User: The target is a cupin from Actinomycetota.

Target sequence: MSNAQLDPRHLGLAISHLNETSSPWVSIPGGELRLVHVDIAAGIWVIANRFEPGMAAQRHLHTGPVFAWTTAGCWMYSEYGVRYEAGSFVHEPAGSLHTLVVPADNTETTEVFFVMNGANLNLDDDDNIVSITDAGSIASAYRMLCEMQGKTAPSFNGA

Starting binder sequence: MTESEKRTMKALEKLKKAYGLTDDEFEELVDLVDAYREEAAKKGGEYVVQELVKFIRDRAKDERLLKLAEVAKMF

Predicted structure:
């Protein structure tokens, strides 16, 4: 008997819940990652990141809006002069183009939750698209990272 | 060791533990990160995660490091 079968009468109304046991932190260069929600059909993916001081992410363009909530540390976009600290809430409109950086003088790990809509178009120095990150690709990458680190990725049942 | 170098080593030891790297695999990882940092410093550049990931992907001989770099390019 399948435990994965969804009740079709609840057309996406079911509440989902993940905690650190069911969606564990995985280690990556520059920090850690959790994938806490995926809805591939809607193009929604929600991640939590821990960033080490002094790291920078690749320059990218967001195809949809992004919402970010900072719970620890400090980070900024290199293109702007604003530092985002614990308690900061950031709205990034669709079409936003920027580079995330973490000050090297931070005394703690920076932790941010991101609600992503659509895709990140990752860019080279000439603004060519060199990779795309979206709900599907992040779910696949997170599952592989969990397997590589001896952890169990959750089942993402949203469609 | 500078504060930055200490933080880097802590991060690499965390990766060693997380991926179950052997001492030989870890030595290669440390060597590649040191080489990347030396190259980045000559250009006055910051520690850019995706540049490091690409550096590893282009140069690593160990299959586990190559797989790590391939998966990590999504971030």
């Amino acid at each position: 008997m399948s435990n994965a079968q969804l009740d079709p009468r609840h057309l996406g109304l079911a509440i989902s819940h993940l905690n650190e046991t069911s969606s564990p932190w995985v280690s990556i260069p520059g920090g850690e990652l959790r994938l806490v929600h995926v809805d591939i059909a809607a193009g929604i993916w929600v991640i939590a990141n821990r960033f080490e001081p002094g790291m920078a992410a690749q320059r990218h363009l967001h195809t949809g809006p992004v919402f970010a909530w900072t719970t620890a540390g400090c980070w900024m976009y290199s293109e702007y002069g604003v530092r985002y600290e614990a308690g900061s809430f950031v709205h990034e409109p669709a079409g936003s183009l920027h580079t995330l950086v973490v000050p090297a003088d931070n005394t703690e790990t920076t932790e941010v939750f991101f609600v992503m809509n659509g895709a990140n178009l990752n860019l080279d120095d000439d603004d060519n698209i060199v990779s795309i990150t979206d709900a599907g690709s992040i779910a696949s990458a997170y599952r592989m990272l969990c397997e590589m680190q001896g952890k169990t990725a959750p089942s993402f049942n949203g469609a | 060791m500078t504060e930055s170098e200490k933080r880097t080593m802590k991060a690499l030891e965390k990766l060693k533990k997380a991926y179950g790297l052997t001492d030989d695999e870890f030595e290669e990882l440390v060597d590649l990160v040191d080489a990347y940092r030396e190259e980045a410093a000559k250009k006055g550049g910051e520690y850019v995660v995706q540049e490091l990931v690409k550096f590893i992907r282009d140069r690593a001989k160990d299959e586990r490091l190559l797989k790590l770099a391939e998966v990590a390019k999504m971030f």

Expert: All structures and binding outcomes here are computed predictions, not laboratory measurements.

User: If we change the binder's Lys14 to Arg and Ala72 to Trp, does it hold the target any differently?

Expert: Yes, it is predicted to hold far better, and this design becomes the reference. In helix 1, Lys14 forms a salt bridge with target Glu32. Arg pairs with target Glu52 instead and hydrogen-bonds to Ser27 and the backbone of Ile28 and Gly31, as suits its broad guanidinium group. In helix 4, Trp72 keeps alanine's contact with target Pro29 and also reaches Leu145. Either substitution, or both, could account for the gain.

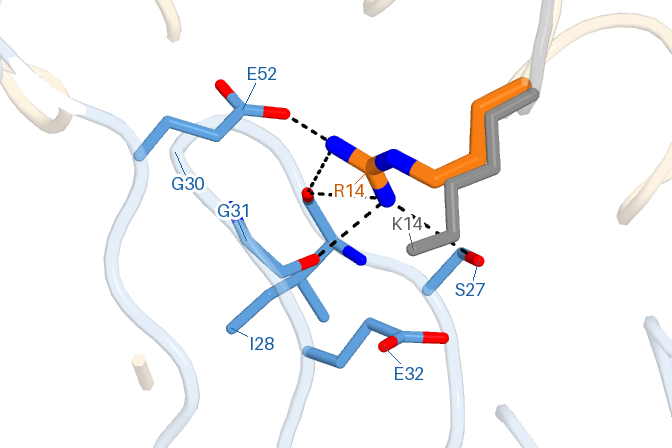
Binder Lys14 to Arg, with the old side chain gray, the new one orange, and target residues including Ser27, Glu32 and Glu52 blue. Here and below, any dashes link polar atoms that lie close in one sampled model; the description keeps to bonds found in a majority of the models.

User: What affinity change is expected from Leu52 to Phe with Trp72 to Ile?

Expert: A large predicted decrease, with no reliable bound structure. Binder Leu52, in helix 3, has no consistent target contact, while Trp72 rests against target Pro29 and Leu145. Phe might crowd the binder's fold, or Ile might fit that surface poorly, but the effects cannot be separated.

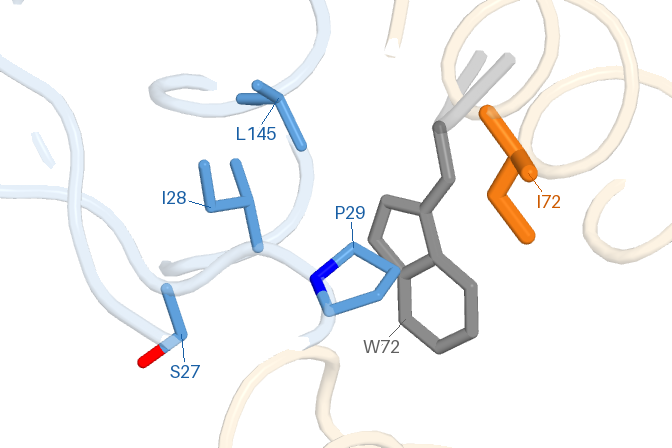
Binder Trp72 to Ile, near target Pro29 and Leu145.

User: Should I expect Val48 to Ile to boost binding?

Expert: No, expect about the same binding. Either side chain in this binder loop only grazes target Ala56, Ala57 and Gln58, so the extra carbon seems to find little to grip.

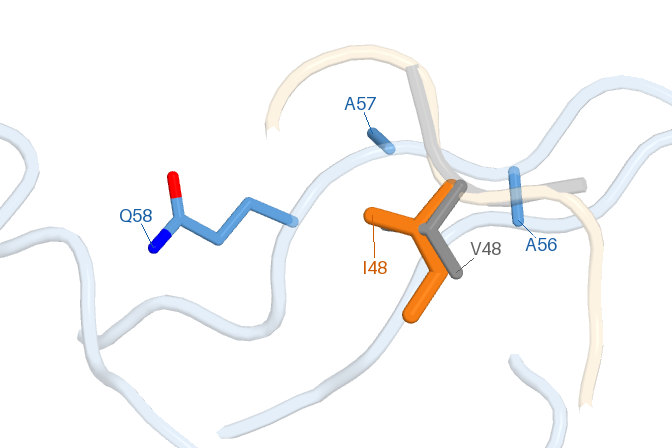
Binder Val48 to Ile, beside target Ala56, Ala57 and Gln58.

User: With Arg14 to Tyr and Trp72 to Phe, does the binder hold on differently?

Expert: Yes, its predicted hold is far weaker, and its placement becomes uncertain. Tyr cannot reproduce arginine's salt bridge to target Glu52 or donate hydrogen bonds as widely, and Phe offers target Pro29 and Leu145 a smaller ring. Both are plausible causes.

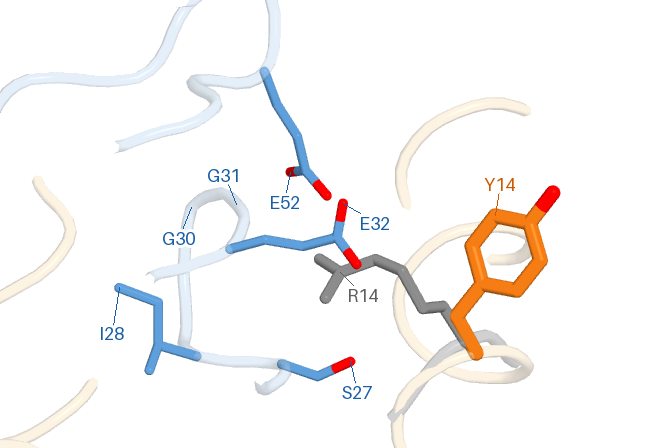
Binder Arg14 to Tyr, near target Ser27, Gly31 and Glu52.

User: How is affinity expected to change with Glu46 to Met?

Expert: The predicted change is negligible. In the binder's loop, Glu46 brushes target Ala56 and Val101, whereas Met settles against both and Gly54. Elsewhere, binder Val71 gains contact with target Met148, while binder Trp72 loses target Leu145. These shifts may offset each other, and the reference keeps Glu46.

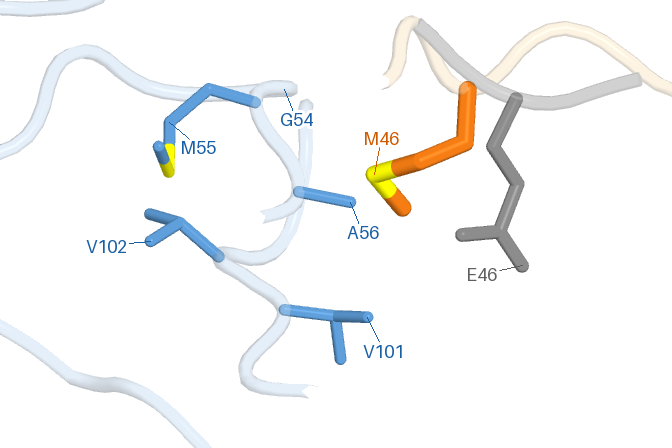
Binder Glu46 to Met, near target Gly54, Ala56 and Val101.

User: Is Tyr19 to Phe likely to strengthen binding?

Expert: No, expect a decline. From binder helix 1, either ring lies against target Ser27, Leu145, Met148 and Gln149, but only Tyr hydrogen-bonds to Gln149 and the Ser27 backbone. That suggests the hydroxyl matters. The contacts of binder Val71 and Trp72 also shift as in the previous trial, where there is no net cost.

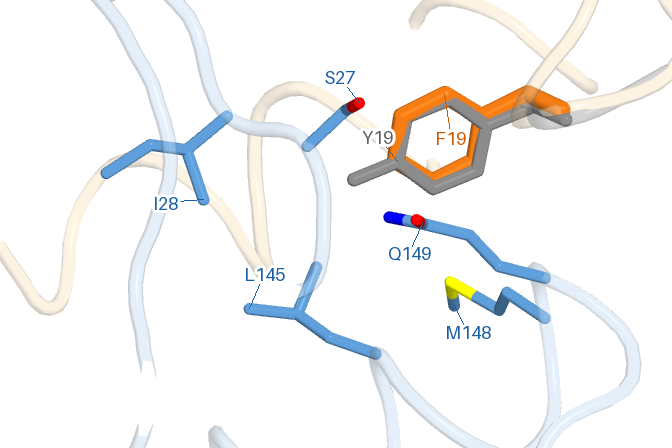
Binder Tyr19 to Phe, among target Ser27, Leu145, Met148 and Gln149.

User: If we swap Tyr19 to Lys and Phe75 to Ile, does the grip change?

Expert: Yes, the modelled grip is far weaker, and no dependable complex emerges. Lys removes the ring and hydroxyl that link target Ser27 and Gln149. At the binder's C-terminus, Phe75 occupies a hydrophobic patch formed by target Ile28, Leu33, Ile138, Ala141 and Leu145, which beta-branched Ile may fit poorly. The loss cannot be assigned to either alone.

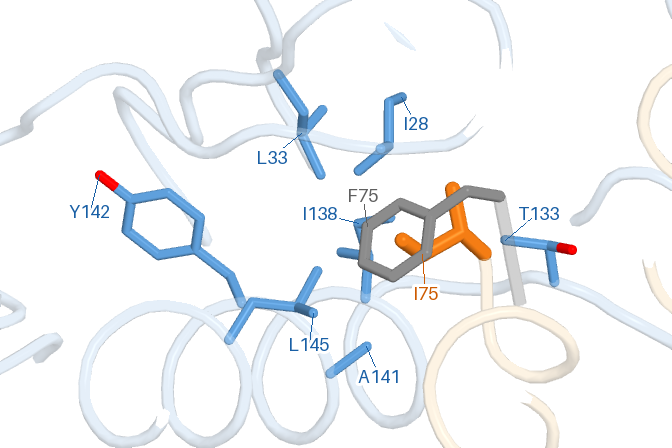
Binder Phe75 to Ile, among target Ile28, Leu33, Ile138, Ala141 and Leu145.

User: What is the expected effect on affinity of Ala18 to Gly with Phe75 to Ala?

Expert: A steep computed drop, without a trustworthy binding arrangement. Binder Ala18 sits against target Gln149, and Gly removes its methyl group and may loosen helix 1. Ala at binder position 75 would probably leave much of the hydrophobic patch uncovered. Either could contribute.

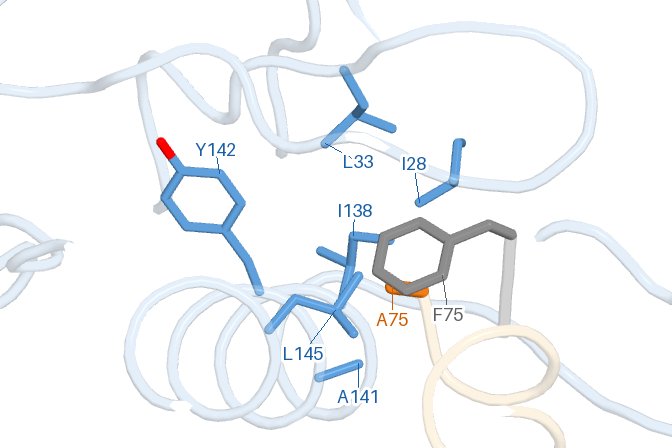
Binder Phe75 to Ala, overlaid on the reference's pose, near target Ile28, Ala141 and Leu145.

User: Should Ala18 to Leu improve binding?

Expert: No, expect a large decline. Where Ala fits against target Gln149, Leu only skims Ser27, Met148 and Gln149. Binder Arg14 also loses target Gly31 and Glu52, pairing with Glu32 instead, while binder Trp72 gains target Ile28. The bulkier side chain seems to disturb how helix 1 is seated.

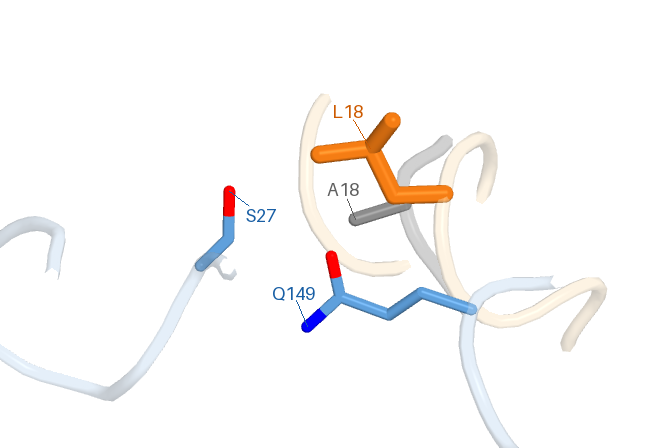
Binder Ala18 to Leu, beside target Ser27 and Gln149.

User: Does Phe75 to Leu alter the binder's hold?

Expert: Yes, it is predicted to hold better, so Leu75 joins Arg14 and Trp72 in the reference. Leu keeps target Ile28, Ala141 and Leu145, gives up Leu33 and Ile138, and takes over the backbone hydrogen bond to target Thr133 from binder Met74. Binder Gln50 gains contact with target Ala57 and a hydrogen bond to the Gln58 backbone. Binder Val71 also gains target Met148, while binder Trp72 loses target Leu145. A smaller but still substantial hydrophobic side chain may let the whole binder settle more comfortably.

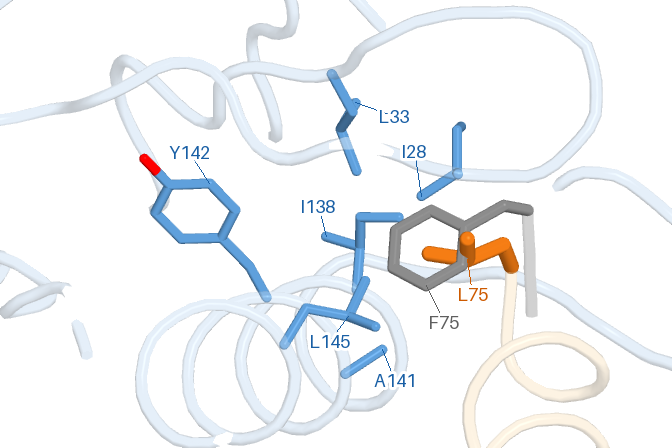
Binder Phe75 to Leu, among target Ile28, Leu33, Ile138, Ala141 and Leu145.

User: What should happen to affinity with Tyr19 to Ile?

Expert: A large decrease is predicted, and the binder has no well-defined position on the target. Ile lacks both the hydroxyl that bonds to target Ser27 and Gln149 and the ring that meets Leu145 and Met148. The milder loss with Phe suggests that the ring's shape and reach matter too.

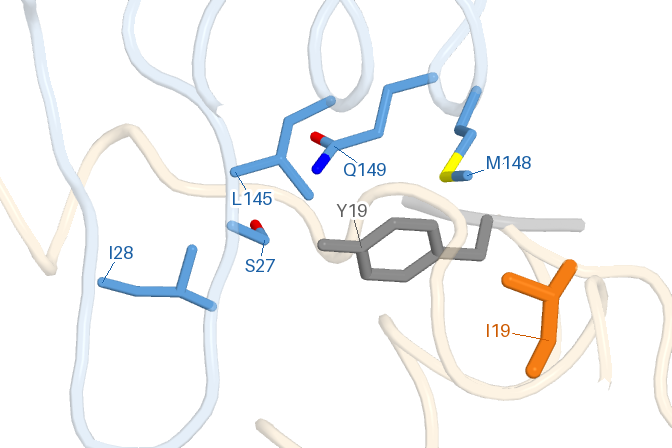
Binder Tyr19 to Ile, overlaid on the reference's pose, near target Ser27, Met148 and Gln149.

User: Should I expect a boost from Glu46 to Met with Val48 to Leu?

Expert: No, expect little change, so neither is kept. Binder Met46 only brushes target Ala56, Thr99 and Val101, much like Glu. Binder residue 48 trades target Gln58 for Ala56, and binder Tyr47 loses target Met55. The loop appears to rearrange its contacts without net benefit.

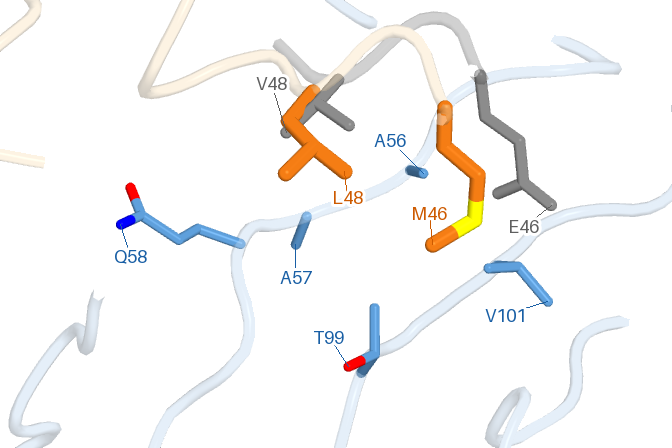
Binder Glu46 to Met and Val48 to Leu, near target Ala56, Gln58, Thr99 and Val101.

User: If we swap Lys54 to Arg, is the hold any different?

Expert: Not really; the predicted hold is as before, and Lys stays. In binder helix 3, Lys54 makes no lasting target contact, while Arg hydrogen-bonds to target Gln58. Such a bond may be worth little more than the bonds to water it replaces.

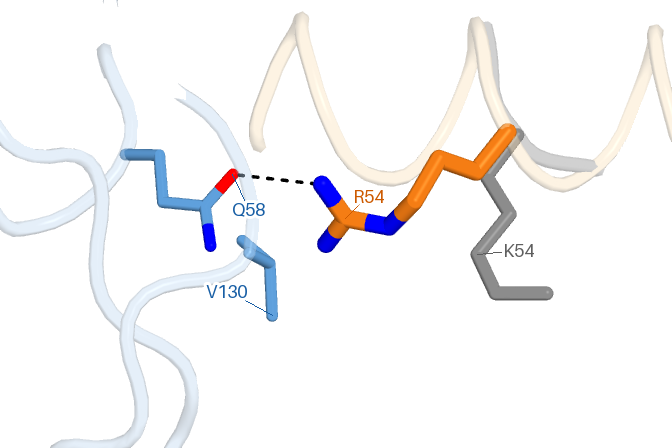
Binder Lys54 to Arg, near target Gln58 and Val130.

User: What affinity change is expected for Val49 to Gly with Met74 to His?

Expert: A predicted decrease. In binder helix 3, Val49 contacts target Pro29 and Met55 and bonds backbone to backbone with Ala56. Gly merely grazes target Gln58. The loop shifts too, with binder Val48 taking up target Pro29 and Ala56 as binder Tyr47 lets go. In helix 4, His74 meets target Ser137 in place of methionine's Ser140, Ala141 and Met144. Lost nonpolar packing at either site could explain the decline.

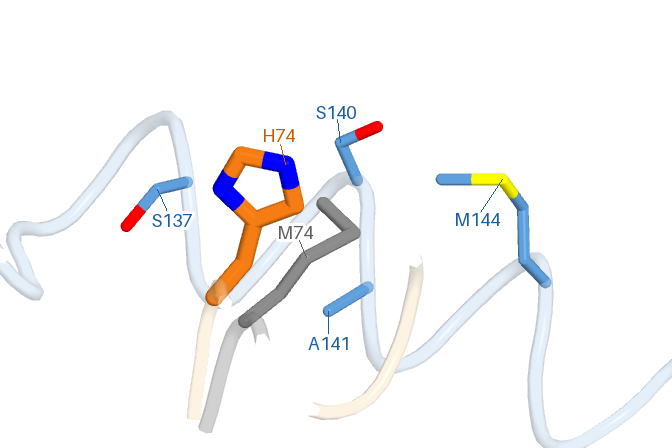
Binder Met74 to His, near target Ser137, Ser140, Ala141 and Met144.

User: Is Tyr47 to Val likely to boost binding?

Expert: No, expect no real change, and Tyr stays. This binder loop residue loses its contact with target Met55 but retains the backbone hydrogen bond to Ala56, suggesting that the ring is dispensable.

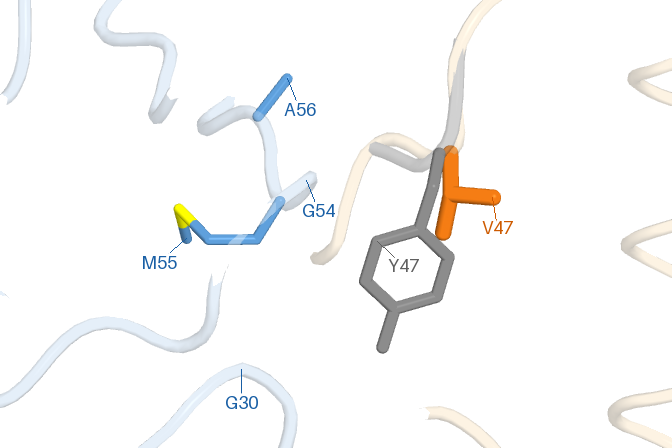
Binder Tyr47 to Val, beside target Met55 and Ala56.

User: Does the binder hold on differently with Lys67 to Leu?

Expert: Not appreciably, according to the prediction, so Lys stays. In binder helix 4, Lys67 scarcely reaches target Met148, while Leu rests against it. That pairing is chemically sensible, and the contacts do not explain why it brings no gain.

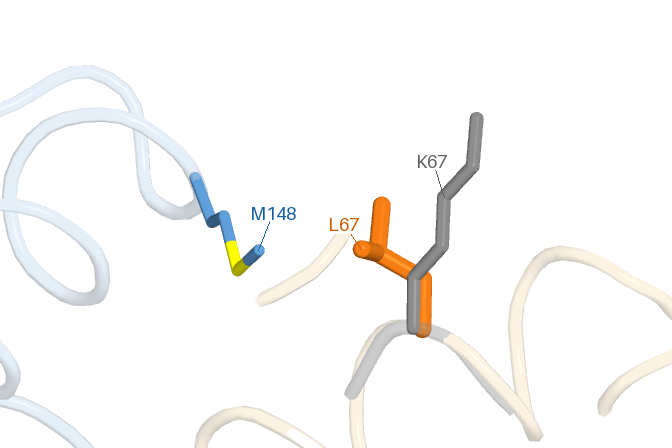
Binder Lys67 to Leu, beside target Met148.

User: Which design is best overall, and what does this target want from a binder?

Expert: The best carries Lys14 to Arg, Ala72 to Trp and Phe75 to Leu. It is predicted to bind far better than the starting design, with a confidently modelled interface.

Final binder sequence: MTESEKRTMKALERLKKAYGLTDDEFEELVDLVDAYREEAAKKGGEYVVQELVKFIRDRAKDERLLKLAEVWKML

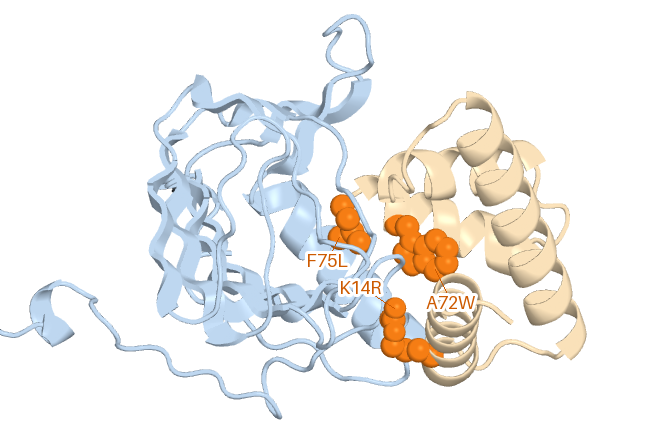
The whole final complex, with the target pale blue, the binder pale orange, and the changed side chains Arg14, Trp72 and Leu75 as orange spheres.

In binder helix 1, the predictions favor Arg14 for bonding to target Ser27, the nearby backbone and Glu52, a small Ala18 against target Gln149, and both the ring and hydroxyl of Tyr19. At the C-terminal end, they favor hydrophobic side chains: binder Val71, Met74 and Leu75 along the target helix around Ala141, and binder Trp72 on target Pro29. Leu75 outperforms Phe as a single substitution, whereas Arg14 and Trp72 are supported only as a pair. In between, binder residues 47 to 50 engage target Met55 to Gln58 through backbone hydrogen bonds and packing, with binder Val49 also reaching target Pro29.

The predictions argue against bulk at binder position 18 and against replacing Tyr19. Less certainly, since these substitutions come paired with others, they disfavor Gly at 18 or 49, His at 74, Ala or Ile at 75, and replacing Arg14 or Trp72. The substitutions tried at 46, 47, 48, 54 and 67 make little predicted difference, so an added contact alone is no reason to expect tighter binding.